Substitutions in an antibody Fv against a MoaD/ThiS family protein

The target is a MoaD/ThiS family protein from Aerophobetes bacterium: MPEVLVKFYAGLKEKIGKSEVAVKANNPKEAIDALKYKLGDNFSRWVLGKDGLIKDHYVFLVNEQIVNKENLNTKKLKEGDILHIFPPIAGG

The starting Fv, numbered sequentially along each chain: VH: QVQLLQSGAELVRPGASVTLSCKASGYTFSEYIIHWVKQTPVRGLDWIGAFDLELDDAASNQKVKGRAILTADKSSSTAYMELRSLTSEDSAVYYCTRDEGGGRMDVWGTGTTVTVSS VL: DVLMTQTPLSLPVSLGGQASISCRSSQSHLGPVNPKFLEWYLQKPGQSPKLLIYKVSNRFSGVPDRFSGSGSGTDFTLKISRVETEDLGVYYCFQRGIETSTFGGGTKLEIK

All structures and binding effects here are computed and would need experimental confirmation.

Is the candidate heavy L55A + light I98L beneficial, detrimental or neutral? Prediction: strongly detrimental. Heavy L55 lies against target L12, K15, W46 and P87, whereas alanine makes only a backbone hydrogen bond to K15. Light L98 keeps target F86 but loses V59, and the pose shifts. Lost hydrophobic contact is a likely cause.

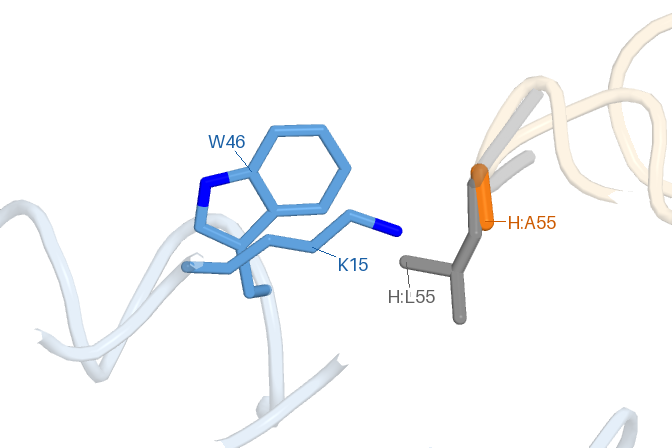
Heavy L55A near target K15 and W46, old binder overlaid on the new pose, with old side chains gray, new ones orange and target residues blue. The close-ups each come from a single predicted structure, whose polar contacts are dashed; the discussion ignores those that don't recur across predictions.

Does heavy G101S + light E99F improve affinity? Prediction: yes, affinity improves. In light CDR3, a glutamate that grazes target G91 becomes a ring resting on F86 and A90, plausibly a better match for that nonpolar surface. Heavy 101 still only brushes target H57. Both substitutions enter the working design.

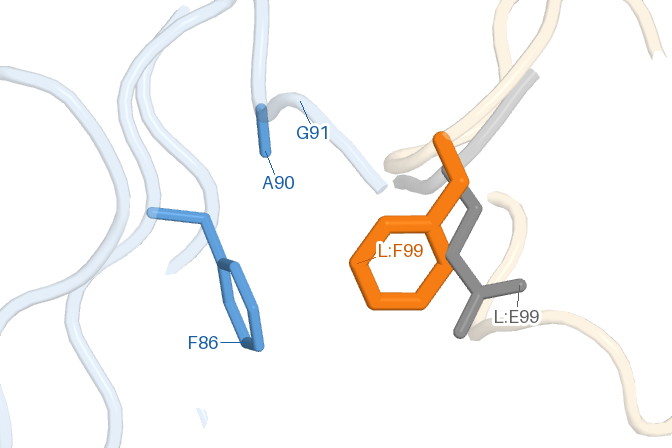
Light E99F with target F86, A90 and G91.

Will the target be bound less tightly after heavy A50I + heavy S101Q? Prediction: yes, far less tightly. Isoleucine adds target P88 to alanine's contact with I89, and glutamine reaches target H57. But heavy I33 loses target I89, and heavy E54 and L55 lose target W46 and K15. The extra bulk may displace its neighbours.

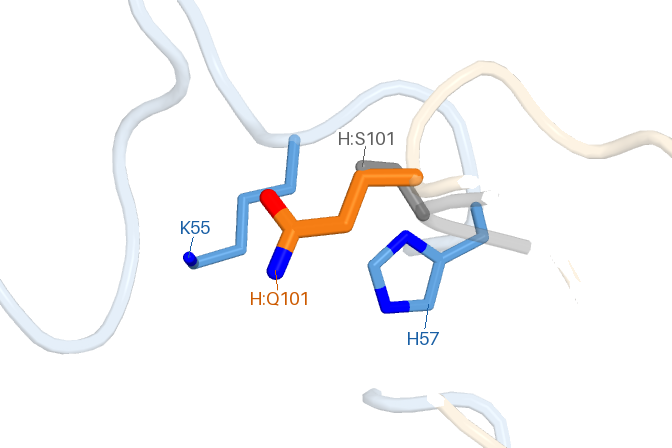
Heavy S101Q near target K55 and H57, old binder overlaid on the new pose.

What's the binding verdict on heavy I33V + light I98T? Prediction: very unfavorable. Valine in heavy CDR1 keeps target P88 but loses I89. Threonine keeps target F86 and gains a backbone hydrogen bond with A90, but loses V59. Trimming both isoleucines probably leaves hydrophobic surface poorly covered.

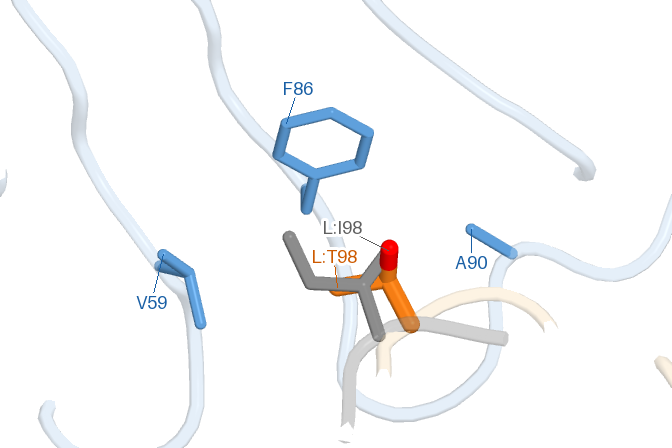
Light I98T with target V59, F86 and A90.

Is heavy I33T + light F37P harmful or helpful to the complex? Prediction: very harmful. Threonine gives up target P88 and scarcely reaches I89, while proline in light CDR1 loses the ring's contact with target H57. Either loss could be responsible.

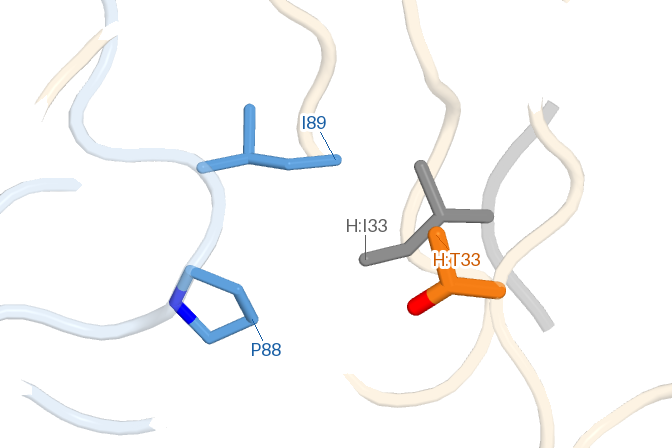
Heavy I33T with target P88 and I89.

Does heavy D57Y + heavy A58P cost us anything? Prediction: no, it gains binding. In heavy CDR2, aspartate hydrogen-bonds to the backbone of target G11; tyrosine trades that bond for a spread across A10, G11, I89 and A90. Such small or nonpolar residues may welcome a broad ring. Proline remains peripheral, though it could stiffen the loop. Both join the working design.

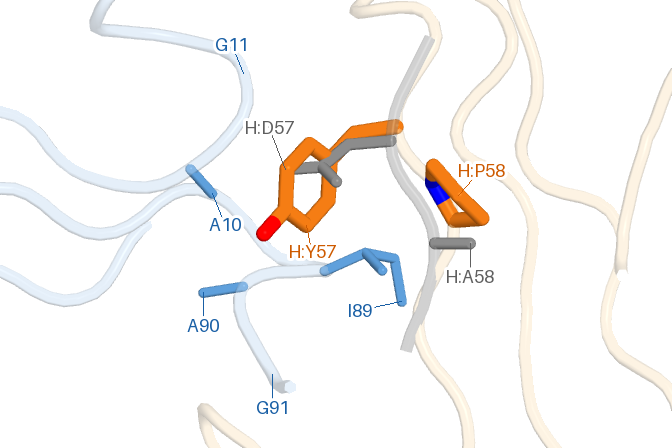
Heavy D57Y + heavy A58P with target A10, G11, I89, A90 and G91.

Which label fits heavy I33T + heavy G103S: beneficial, detrimental or neutral? Prediction: detrimental. Threonine touches target I89 but again loses P88, and serine loses glycine's faint contact with target H57. Heavy Y57 also leaves target I89 and A90. The repeated setback suggests that heavy 33 prefers a larger nonpolar side chain.

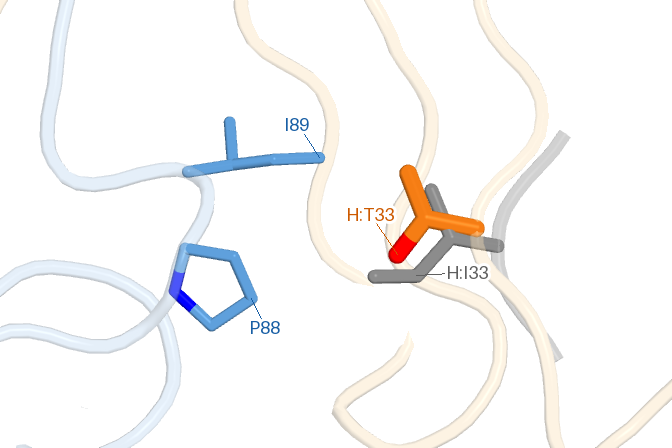
Heavy I33T with target P88 and I89.

Can you tell me whether heavy Y57F + heavy G102S improves affinity? Prediction: no, affinity drops. Phenylalanine keeps all of tyrosine's contacts. Serine still skims target H57 but no longer P88, and light K55 loses its salt bridge to target D56. These changes don't settle whether the missing hydroxyl or the altered heavy CDR3 matters more.

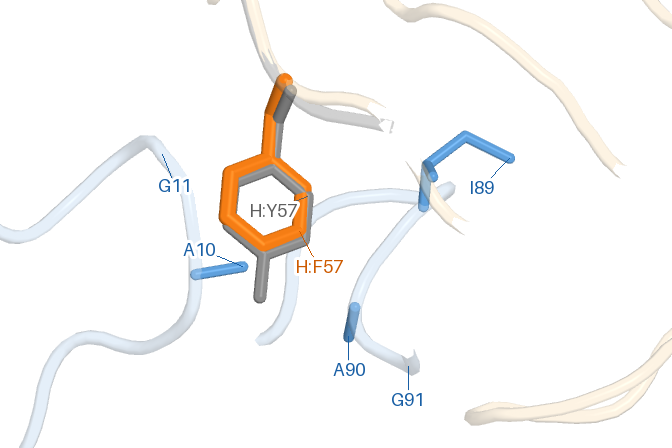
Heavy Y57F with target A10, G11, I89, A90 and G91.

Will heavy Y57I + light K36N loosen the hold on the target? Prediction: yes, greatly. Isoleucine retains target A10 and G11 but loses I89 and A90, perhaps lacking the ring's reach. Light 36 only grazes target N68 either way. The salt bridge from heavy D56 to target K15 also disappears.

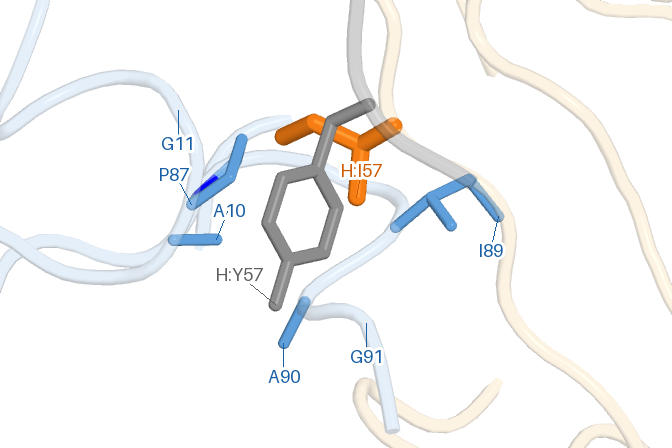
Heavy Y57I with target A10, G11, P87, I89, A90 and G91.

What's the verdict on heavy E31D + heavy S101G? Prediction: no real change in binding. Neither acid at heavy 31 has a lasting target contact. Glycine loses serine's packing against target H57 but keeps the backbone hydrogen bond, so that side chain seems dispensable. The working design stands.

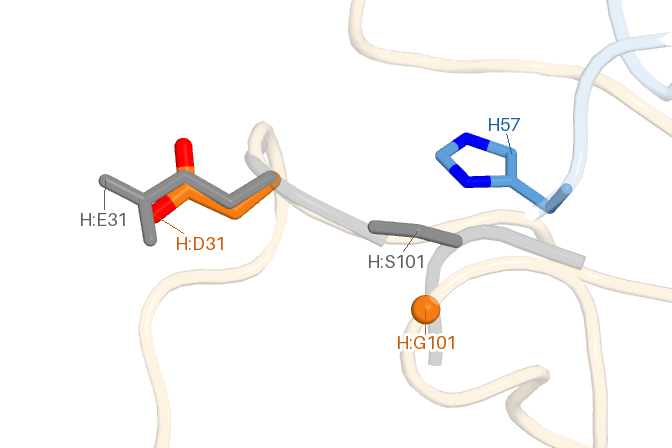
Heavy E31D + heavy S101G with target H57.

Does heavy G103N + light F99L harm or help the complex? Prediction: neither; it is roughly neutral. Asparagine, like glycine, just brushes target H57. Leucine keeps target G91 while losing F86, which suggests that light 99 need not be aromatic. Neither substitution is kept.

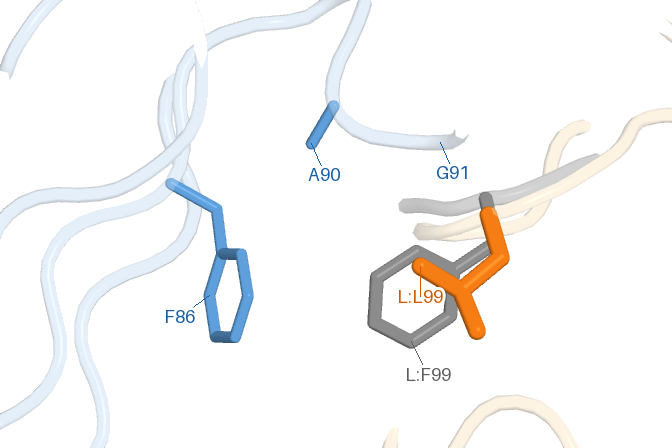
Light F99L with target F86, A90 and G91.

Is there a cost to heavy I33R + heavy G103N? Prediction: yes, much binding is lost. Arginine still meets target P88 and I89, but brings a charge to a nonpolar spot. Asparagine drifts from target H57, and heavy E54 loses target W46. Since heavy G103N was tolerated in the previous candidate, arginine is the likelier cause.

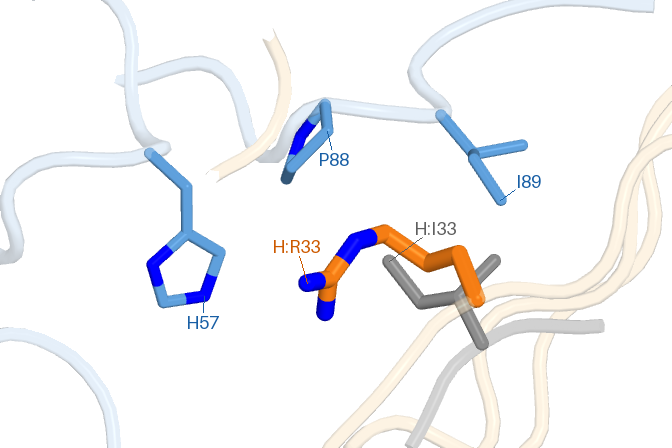
Heavy I33R with target H57, P88 and I89.

How would you label heavy S101G + light S101Y: beneficial, detrimental or neutral? Prediction: beneficial. In light CDR3, a serine with no stable contact becomes a tyrosine that lies against target I89 and hydrogen-bonds to the backbone of P88 and A90. Light R96 gains bonds to the backbone of target H57 and P87. Heavy G101 only skims target H57 and P88, and came in a neutral pair earlier, so tyrosine probably drives the gain. The working design takes both.

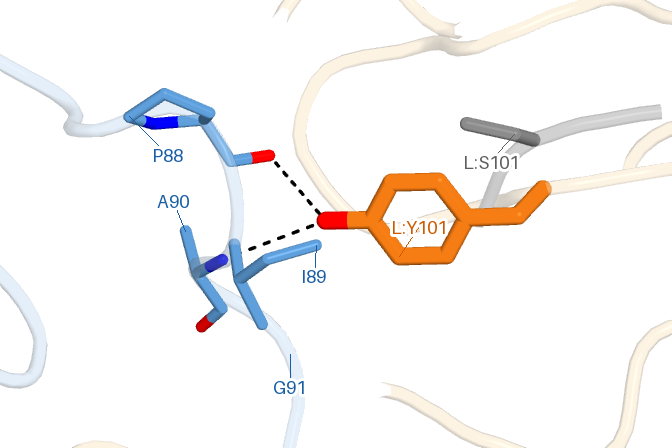
Light S101Y with target P88, I89, A90 and G91.

Is affinity improved by heavy L55I + light F37Y? Prediction: no, it falls. Isoleucine keeps target G11, W46 and P87 but loses L12, perhaps because it branches closer to the backbone. Tyrosine meets target H57 more faintly than phenylalanine does. Either could contribute.

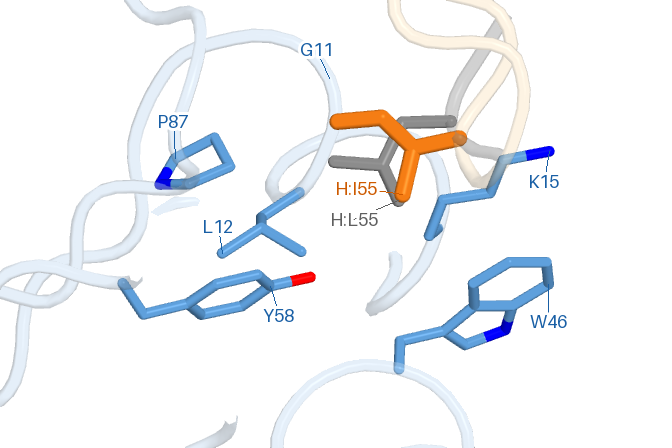
Heavy L55I with target G11, L12, K15, W46, Y58 and P87.

Is the target held less tightly after heavy D52L + heavy P58D? Prediction: yes, much less tightly. Leucine meets target P87 instead of aspartate's partner, I89, while heavy 58 stays out of contact. Heavy D56 loses its salt bridge to target K15, and light F37 and R96 lose target H57. The original pair may support the shape of heavy CDR2.

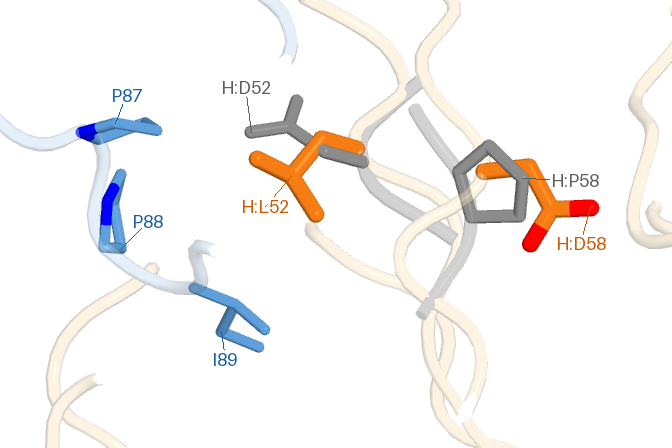
Heavy D52L + heavy P58D with target P87, P88 and I89.

And the binding verdict on heavy L55E + light F37Y? Prediction: very unfavorable. Glutamate hydrogen-bonds to target Y58 but abandons G11, L12, W46 and P87, and heavy D56 loses target K15. Tyrosine keeps target H57 and bonds to the backbone of target D56. With the same light substitution, isoleucine at heavy 55 cost less, suggesting that this hydrophobic site tolerates charge poorly.

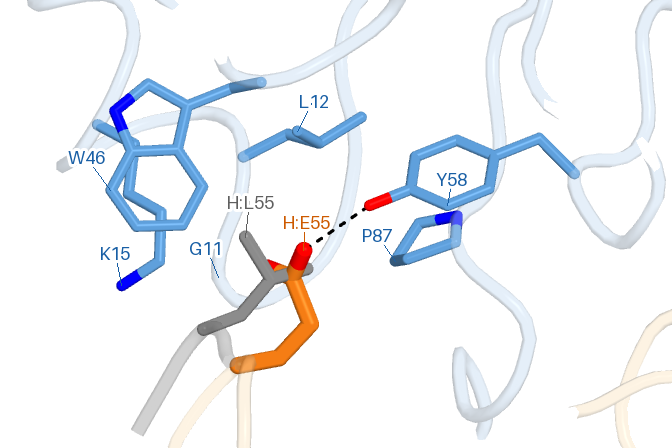
Heavy L55E with target G11, L12, K15, W46, Y58 and P87.

The best design carries heavy D57Y + heavy A58P + light E99F + light S101Y, with heavy 101 back to glycine. It is predicted to bind far better than the start, with a confidently modelled interface.

Its sequence: VH: QVQLLQSGAELVRPGASVTLSCKASGYTFSEYIIHWVKQTPVRGLDWIGAFDLELDYPASNQKVKGRAILTADKSSSTAYMELRSLTSEDSAVYYCTRDEGGGRMDVWGTGTTVTVSS VL: DVLMTQTPLSLPVSLGGQASISCRSSQSHLGPVNPKFLEWYLQKPGQSPKLLIYKVSNRFSGVPDRFSGSGSGTDFTLKISRVETEDLGVYYCFQRGIFTYTFGGGTKLEIK

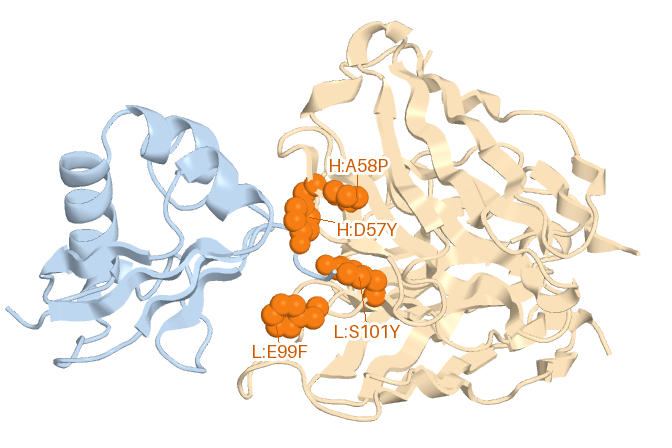
The whole final complex, target pale blue and binder pale orange, with side chains that differ from the start as orange spheres.

So what does this target want? The predictions favor nonpolar cover for its tail from F86 to G91: isoleucine at heavy 33 against P88 and I89, isoleucine at light 98 against V59 and F86, and phenylalanine or leucine at light 99. They favor tyrosine at light 101 and arginine at light 96 to hydrogen-bond to that tail's backbone.

Nearby, they favor leucine at heavy 55 against target L12, W46 and P87, tyrosine at heavy 57 over target A10 and G11, and phenylalanine at light 37 against target H57. Heavy E54 and D56 supply salt bridges to target K55 and K15.

Remembering that every substitution came with a partner, the predictions argue against shrinking or charging heavy 33 and 55, enlarging heavy A50, or replacing heavy D52 and P58 together. A new hydrogen bond does not appear to repay lost hydrophobic contact at these anchors.